A helical methionine of the bacterial addiction module toxin RelE lay among the hydrophobic side chains of the starting nanobody. Computation, not experiment, supplied every structure and every verdict on whether a change helped, hurt or preserved binding.

Target: MSKPAPVSVIETPEFLAATRRMMTDEERGLLVDYLAYNPVAGDLIPGTGGVRKLRWGLDGRGKRGGARVVYFYHSEAMPLFALTVYAKSERADLSQADRNDFRRLTAMLADAYTKGSKR

Starting nanobody: QVQLQESGGGLVQAGGSLRLSCAASGRVSSILLMGWFRQAPGTEREFVAAILWDDEIPYYADSVKGRFTISIDKAKNTVYLQMNSLKPEDTAVYYCAAFTINFRSLIRIYWGQGTQVTVSS

A model of the two together, with the target as the first chain:
């Protein structure tokens, strides 16, 4: 029984800063490993071109629940970008402007990795 | 926020070179990456090159790989685009962009005013 290889994960400076406020280095490592093996587990955020939001359980959070992990994944041709994390109580849903800005980011990255110059 | 000032555009013959600069000011600590997009008349703005601010990892559109080099001087909060072996199809207005990420505002994109690059045959 074969398993797919994990994808490469880029942890942005914001992701590192945000996770330090919410979890231990060990817990962050478990999250990153999970994303690497389950890149499509998070729900697509509409209109973003591939940004996903994943609910991640943290002990002791009560009604605030766990973390919301925001990341971008397009395909195995490029790394997954772990963008940030926040507590459920910290944000409402993304605005249309947020989704539009994400779409520009994701289109740029996907173009750089997946559009080859073919003759 | 973040304010961007481009410079370095101009007129050059095919095969020539230009170096664009983009200086960032304001709340630069939130920058995830900076890069360059370009837009010719009647077309959509297209990606050219970007660089991750912290790790300095560059990304290029296939149409410019091997000819363009993006670099960063973090001490000056400035990104550079060295454009070599220029072709007429590189003619466009070049825009600097800064993409910022944080958990409260999430994503924002800041744009410069643009600088014209014209490559004559």
């Amino acid at each position: 029984m074969s398993k797919p290889a994990p994808v490469s994960v880029i942890e942005t400076p914001e992701f590192l800063a945000a996770t330090r406020r919410m979890m231990t280095d060990e817990e962050r490592g478990l999250l990153v490993d999970y994303l690497a093996y389950n890149p499509v587990a998070g729900d697509l955020i509409p209109g973003t071109g591939g940004v996903r939001k994943l609910r991640w359980g943290l002990d002791g959070r009560g009604k605030r629940g766990g973390a919301r992990v925001v990341y971008f994944y397009h395909s195995e041709a490029m790394p997954l970008f772990a963008l940030t994390v926040y507590a459920k109580s910290e944000r409402a849903d993304l605005s249309q402007a947020d989704r539009n800005d994400f779409r520009r980011l994701t289109a740029m990255l996907a173009d750089a990795y997946t559009k080859g110059s073919k003759r | 926020q973040v304010q961007l000032q481009e410079s370095g555009g101009g007129l050059v013959q095919a095969g020539g070179s230009l170096r664009l600069s983009c200086a960032a000011s304001g709340r630069v600590s939130s920058i995830l990456l900076m890069g360059w997009f370009r837009q010719a008349p009647g077309t959509e703005r297209e990606f050219v090159a970007a660089i991750l601010w912290d790790d300095e990892i560059p990304y290029y559109a296939d149409s410019v790989k091997g000819r363009f080099t993006i670099s960063i001087d973090k001490a000056k909060n400035t990104v550079y685009l060295q454009m070599n072996s220029l072709k007429p199809e590189d003619t466009a207005v070049y825009y600097c962009a800064a993409f910022t990420i944080n958990f409260r505002s999430l994503i924002r994109i800041y744009w410069g005013q643009g600088t014209q690059v014209t490559v004559s045959s």

Numbering is sequential along each chain, with no antibody scheme, and all swaps were in the binder. The methionine, target M108, initially met binder L33, F37, F47, A50 and F99.

The first variant, I57L and P58A in CDR2 with I107V in CDR3, was more likely to bind, by the model, and became the current lead. Neither old CDR2 residue had held a steady contact. L57 lay along target A112, Y113 and G116 to K118, while A58 hydrogen-bonded backbone to backbone with target S117, plausibly because replacing proline freed an amide. V107 gave up target D98 but kept D101, F102 and L105.

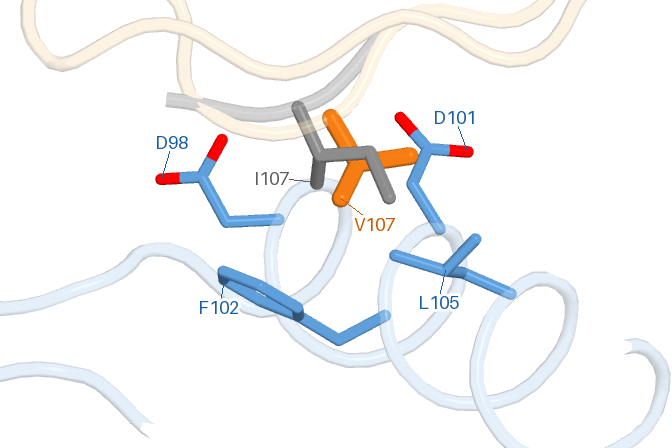
I107V beside target D98, D101, F102 and L105, with the old side chain gray, the new one orange and the target blue. Throughout, dashed lines are the polar contacts of just the one model drawn; some don't hold up in repeat predictions, and the text doesn't count them.

L57I, N102T and V107G together were computed to be strongly unfavorable. I57 lost target A112 and S117, CDR3 position 102 lost target E14, and G107 only grazed the valine's former partners. Glycine probably left hydrophobic surface uncovered, and a new salt bridge from binder R108 to target D98 did not compensate.

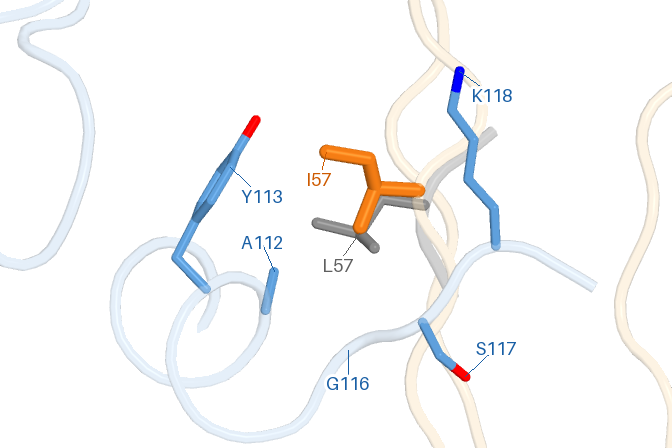
L57I with target A112, Y113 and G116 to K118.

Combining L33I, D54I and F103A was computed to be favorable, and this variant became the current lead. In CDR1, I33 reached beyond target M108 to L105 and L109. In CDR2, I54 covered target I10, T12 and P13, a largely nonpolar patch where the aspartate had held no steady contact. In CDR3, A103 shed the ring's contacts with target R21, Y86 and E90, but kept a backbone hydrogen bond to E14 and added one to T84.

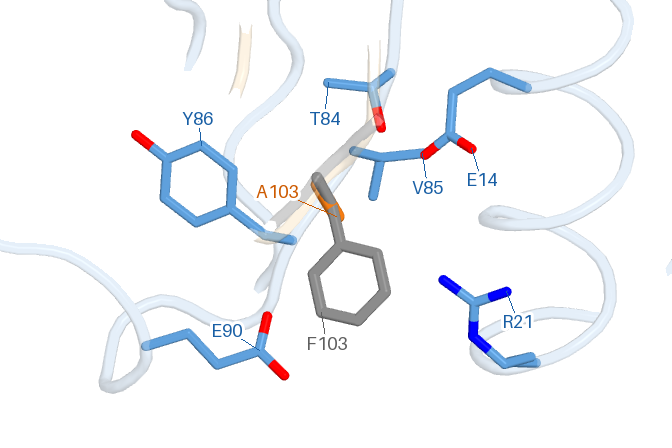
F103A with target E14, R21, T84, Y86 and E90.

With I33L, A58T and A103P, the nanobody was far less likely to bind, by the model. L33 retreated to target M108 alone, and T58 lost the bond to target S117. P103 still touched target E14 but lost the backbone bonds to E14 and T84, consistent with proline's missing amide hydrogen.

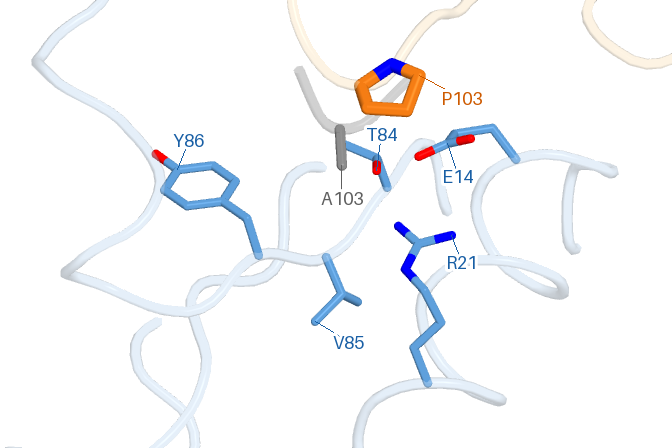
A103P near target E14 and T84 to Y86.

Pairing A58G with R104M in CDR3 left predicted binding about unchanged, and the current lead stood. G58 preserved the backbone bond to target S117, which needed no side chain. M104 lost the backbone bond to target R91 at no evident net cost.

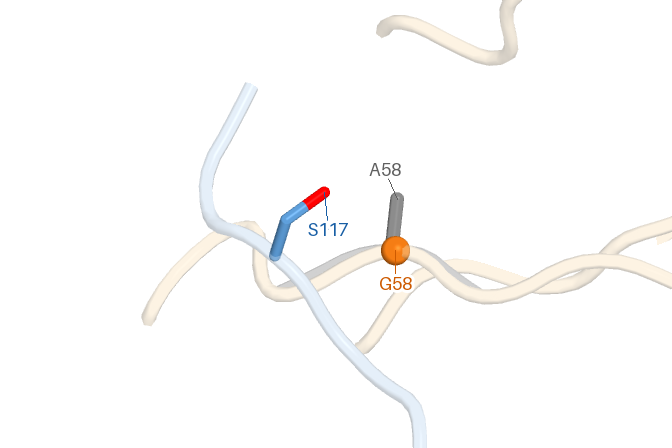
A58G beside target S117.

L57I with A58T was computed to be roughly neutral and was not kept. I57 lost target S117, but T58 retained the backbone bond to that serine and added another hydrogen bond to its backbone. This tolerance suggested that the earlier losses involving either swap owed more to the accompanying changes.

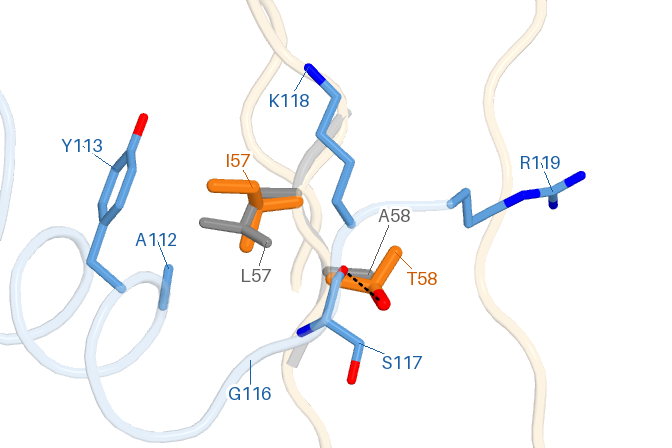
L57I and A58T with target A112, Y113 and G116 to R119.

L32D in CDR1 with I101L in CDR3 proved strongly unfavorable in the computation, which could not place the nanobody reliably. L32 had rested against target F81, L105 and L109, a hydrophobic patch ill suited to a charge. I101 had met target E14, L83 and F102.

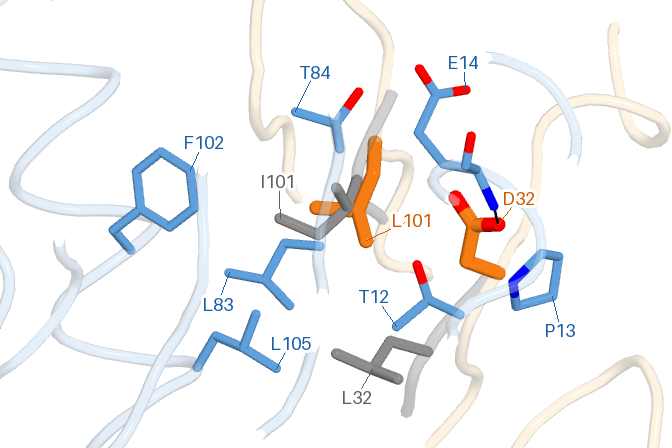
I101L and L32D near target T12 to E14, L83, F102 and L105.

L32R with I101L likewise made binding far less likely, by the model, and the placement was again uncertain. Either charge may have been costly at position 32, but both variants carried I101L, so the leucine's different branching could also have been responsible.

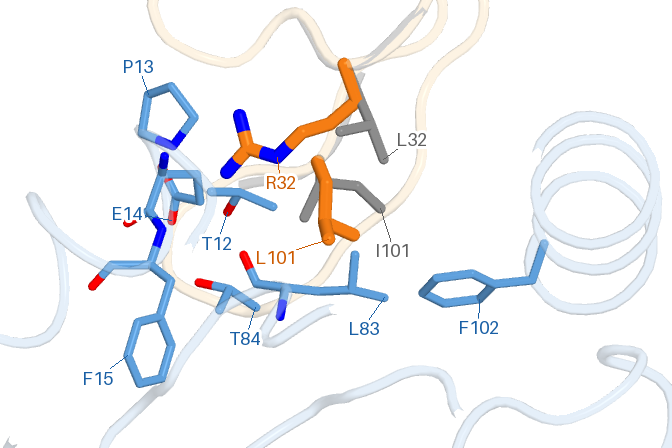
I101L and L32R laid onto the earlier design's pose, near target T12 to F15, L83, T84 and F102.

The CDR3 swaps S105T and I109E were computed to be favorable and were carried into the current lead. I109 had leaned on target D101 and R104, whereas E109 formed a salt bridge with that arginine, a likely source of the gain. T105 made no steady contact, where serine had brushed target R91. Nearby, binder A103 gained a backbone bond to R91.

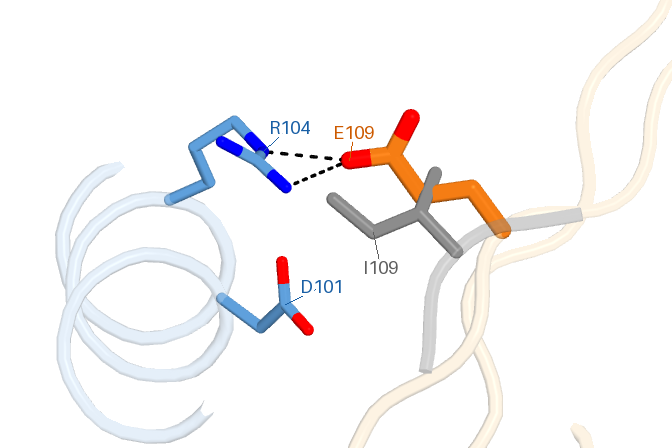
I109E with target D101 and R104.

A variant carrying I33N and N102A was much less likely to bind, by the model. N33 lost target L105 and L109 and scarcely reached M108, as expected of a polar amide on a greasy helix face. A102 kept only a marginal contact with target E14.

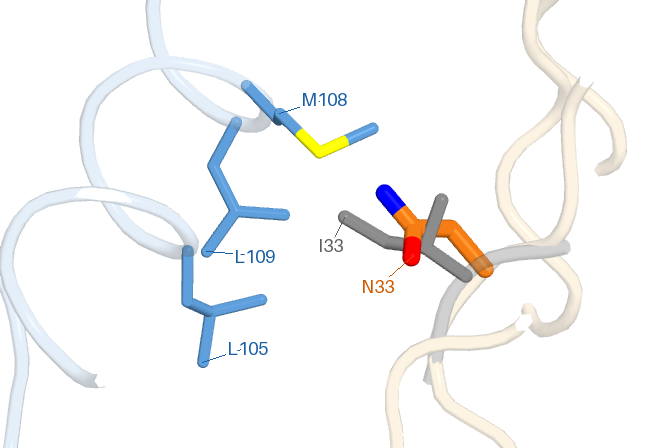
I33N facing target L105, M108 and L109.

For Y59A in CDR2 with V107F, the computed effect was strongly unfavorable. The tyrosine had spanned target M108, D111, A112 and K115, of which alanine retained only A112. F107 lost target F102 despite its greater size, suggesting a poor fit for the ring.

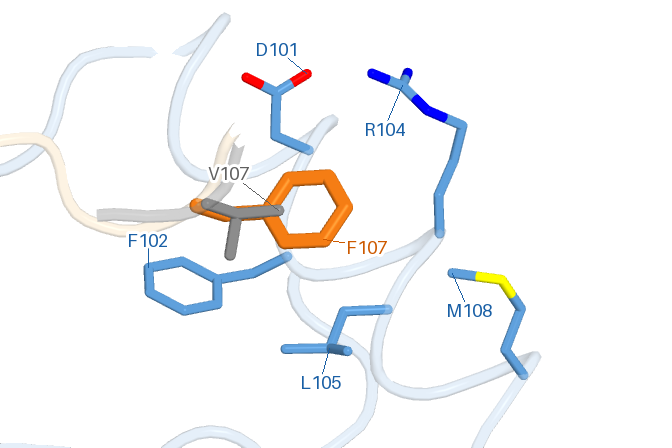
V107F among target D101, F102, R104, L105 and M108.

L52I, Y59R and L106V left the nanobody far less likely to bind, by the model. In CDR2, I52 kept target L109, A112 and Y113, but R59 lost target M108 and brought a positive charge close to K115. In CDR3, the shorter V106 lost target R91, L94 and F102 and hardly reached D98.

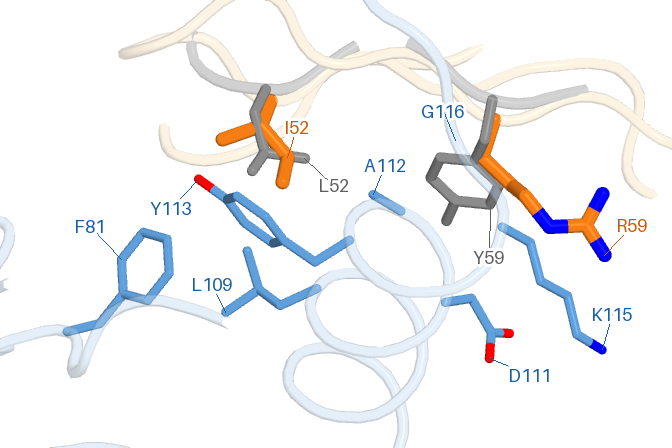
Y59R and L52I with target L109, D111 to Y113 and K115.

L52F, Y59R and A103S were also computed to be strongly unfavorable. F52 lost target A112, and R59 lost target M108 and K115, while S103 preserved the alanine's backbone bonds. Every replacement of Y59 had given up M108, pointing to a role for the ring, although none was tested alone.

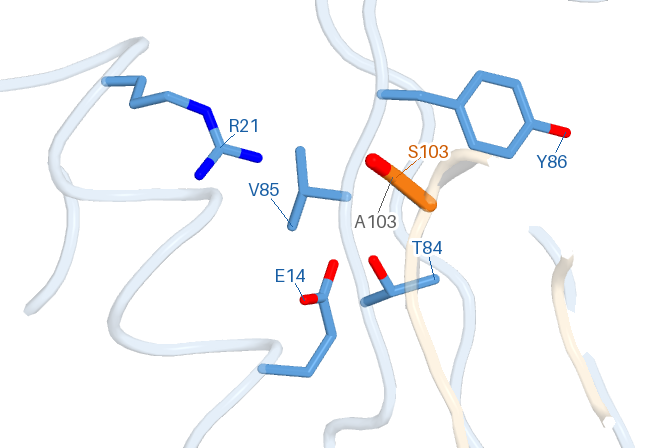
A103S near target E14 and T84 to Y86.

Swapping E56D in CDR2 together with N102K made binding far less likely, by the model. Either acid at position 56 only skimmed the target's terminal loop. K102 nearly lost target E14 despite their opposite charges, and binder A103 lost its bonds to target T84 and R91. The asparagine may have helped to seat CDR3.

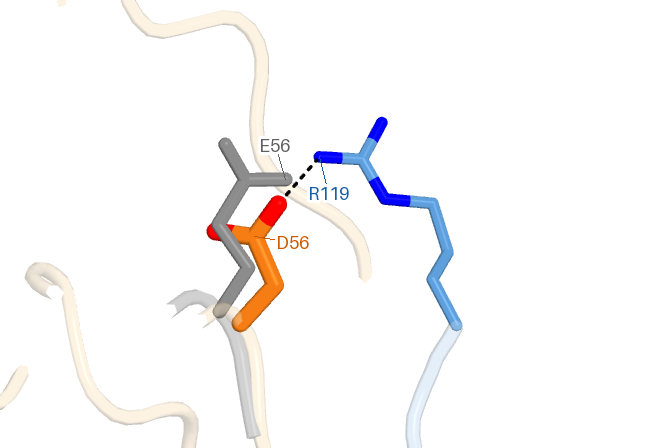
E56D near target R119.

The combination of L32I, I54G and L57M was computed to be highly unfavorable. I32 kept target L105 but lost L109, G54 vacated the patch at target I10, T12 and P13, and M57 lost target A112 and G116. Reduced nonpolar coverage across CDR1 and CDR2 was the likely cause.

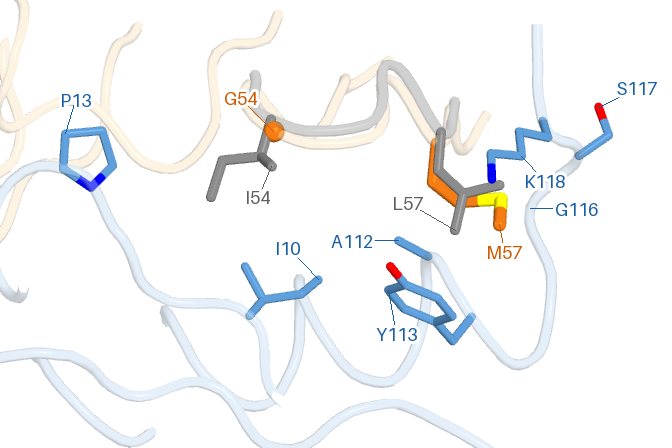
L57M and I54G with target I10, P13, A112, Y113 and G116 to K118.

I54Y, with F99W and I101R in CDR3, gave a variant far less likely to bind, by the model, with no dependable placement. All were enlargements, and the CDR3 swaps replaced residues resting on target M108 and F102. Crowding or a buried charge was plausible, but no contacts were available to explain the result.

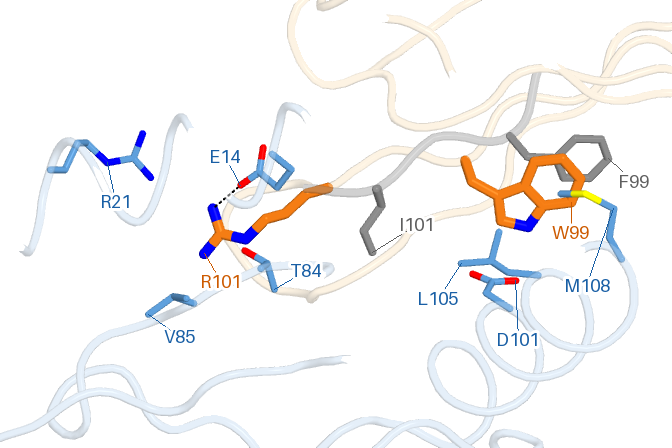
I101R and F99W near target E14, T84, D101, L105 and M108.

The best design overall carried L33I, D54I, I57L, P58A, F103A, S105T, I107V and I109E. It was far more likely to bind than the start, by the model, and its interface was predicted with confidence.

Final nanobody: QVQLQESGGGLVQAGGSLRLSCAASGRVSSILIMGWFRQAPGTEREFVAAILWIDELAYYADSVKGRFTISIDKAKNTVYLQMNSLKPEDTAVYYCAAFTINARTLVREYWGQGTQVTVSS

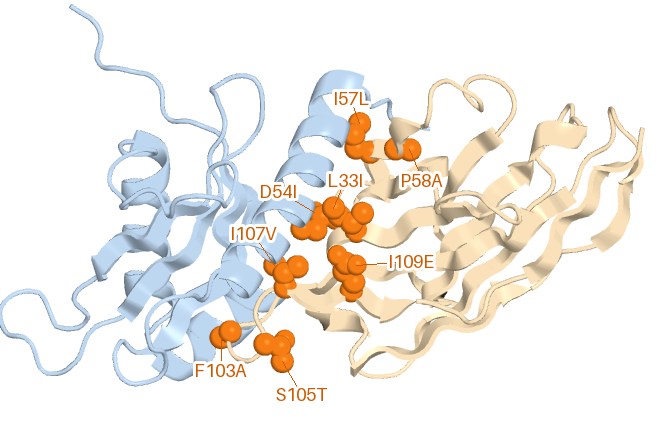
The final complex, with the target pale blue, the binder pale orange and side chains that differ from the start as orange spheres.

The predictions favored hydrophobic coverage of the target helix running from F102 to Y113. Binder L32, I33, L52, I101, L106 and V107 supplied medium-sized aliphatic side chains, while Y59 and F99 set aromatic rings against target M108. Binder I54 covered the patch around target P13, and L57 followed the helix into the terminal loop.

At the margins, they favored small, non-proline residues at binder positions 58 and 103, able to form backbone bonds with target S117 and with E14, T84 and R91, respectively. They also favored asparagine at binder 102 beside target E14, and glutamate at binder 109 opposite target R104. Because the swaps came in groups, individual contributions remained inferences, but the patterns to avoid were charged or polar residues at binder 32 and 33, glycine at 54 or 107, replacement of Y59 or I101, and bulkier side chains in the hydrophobic center.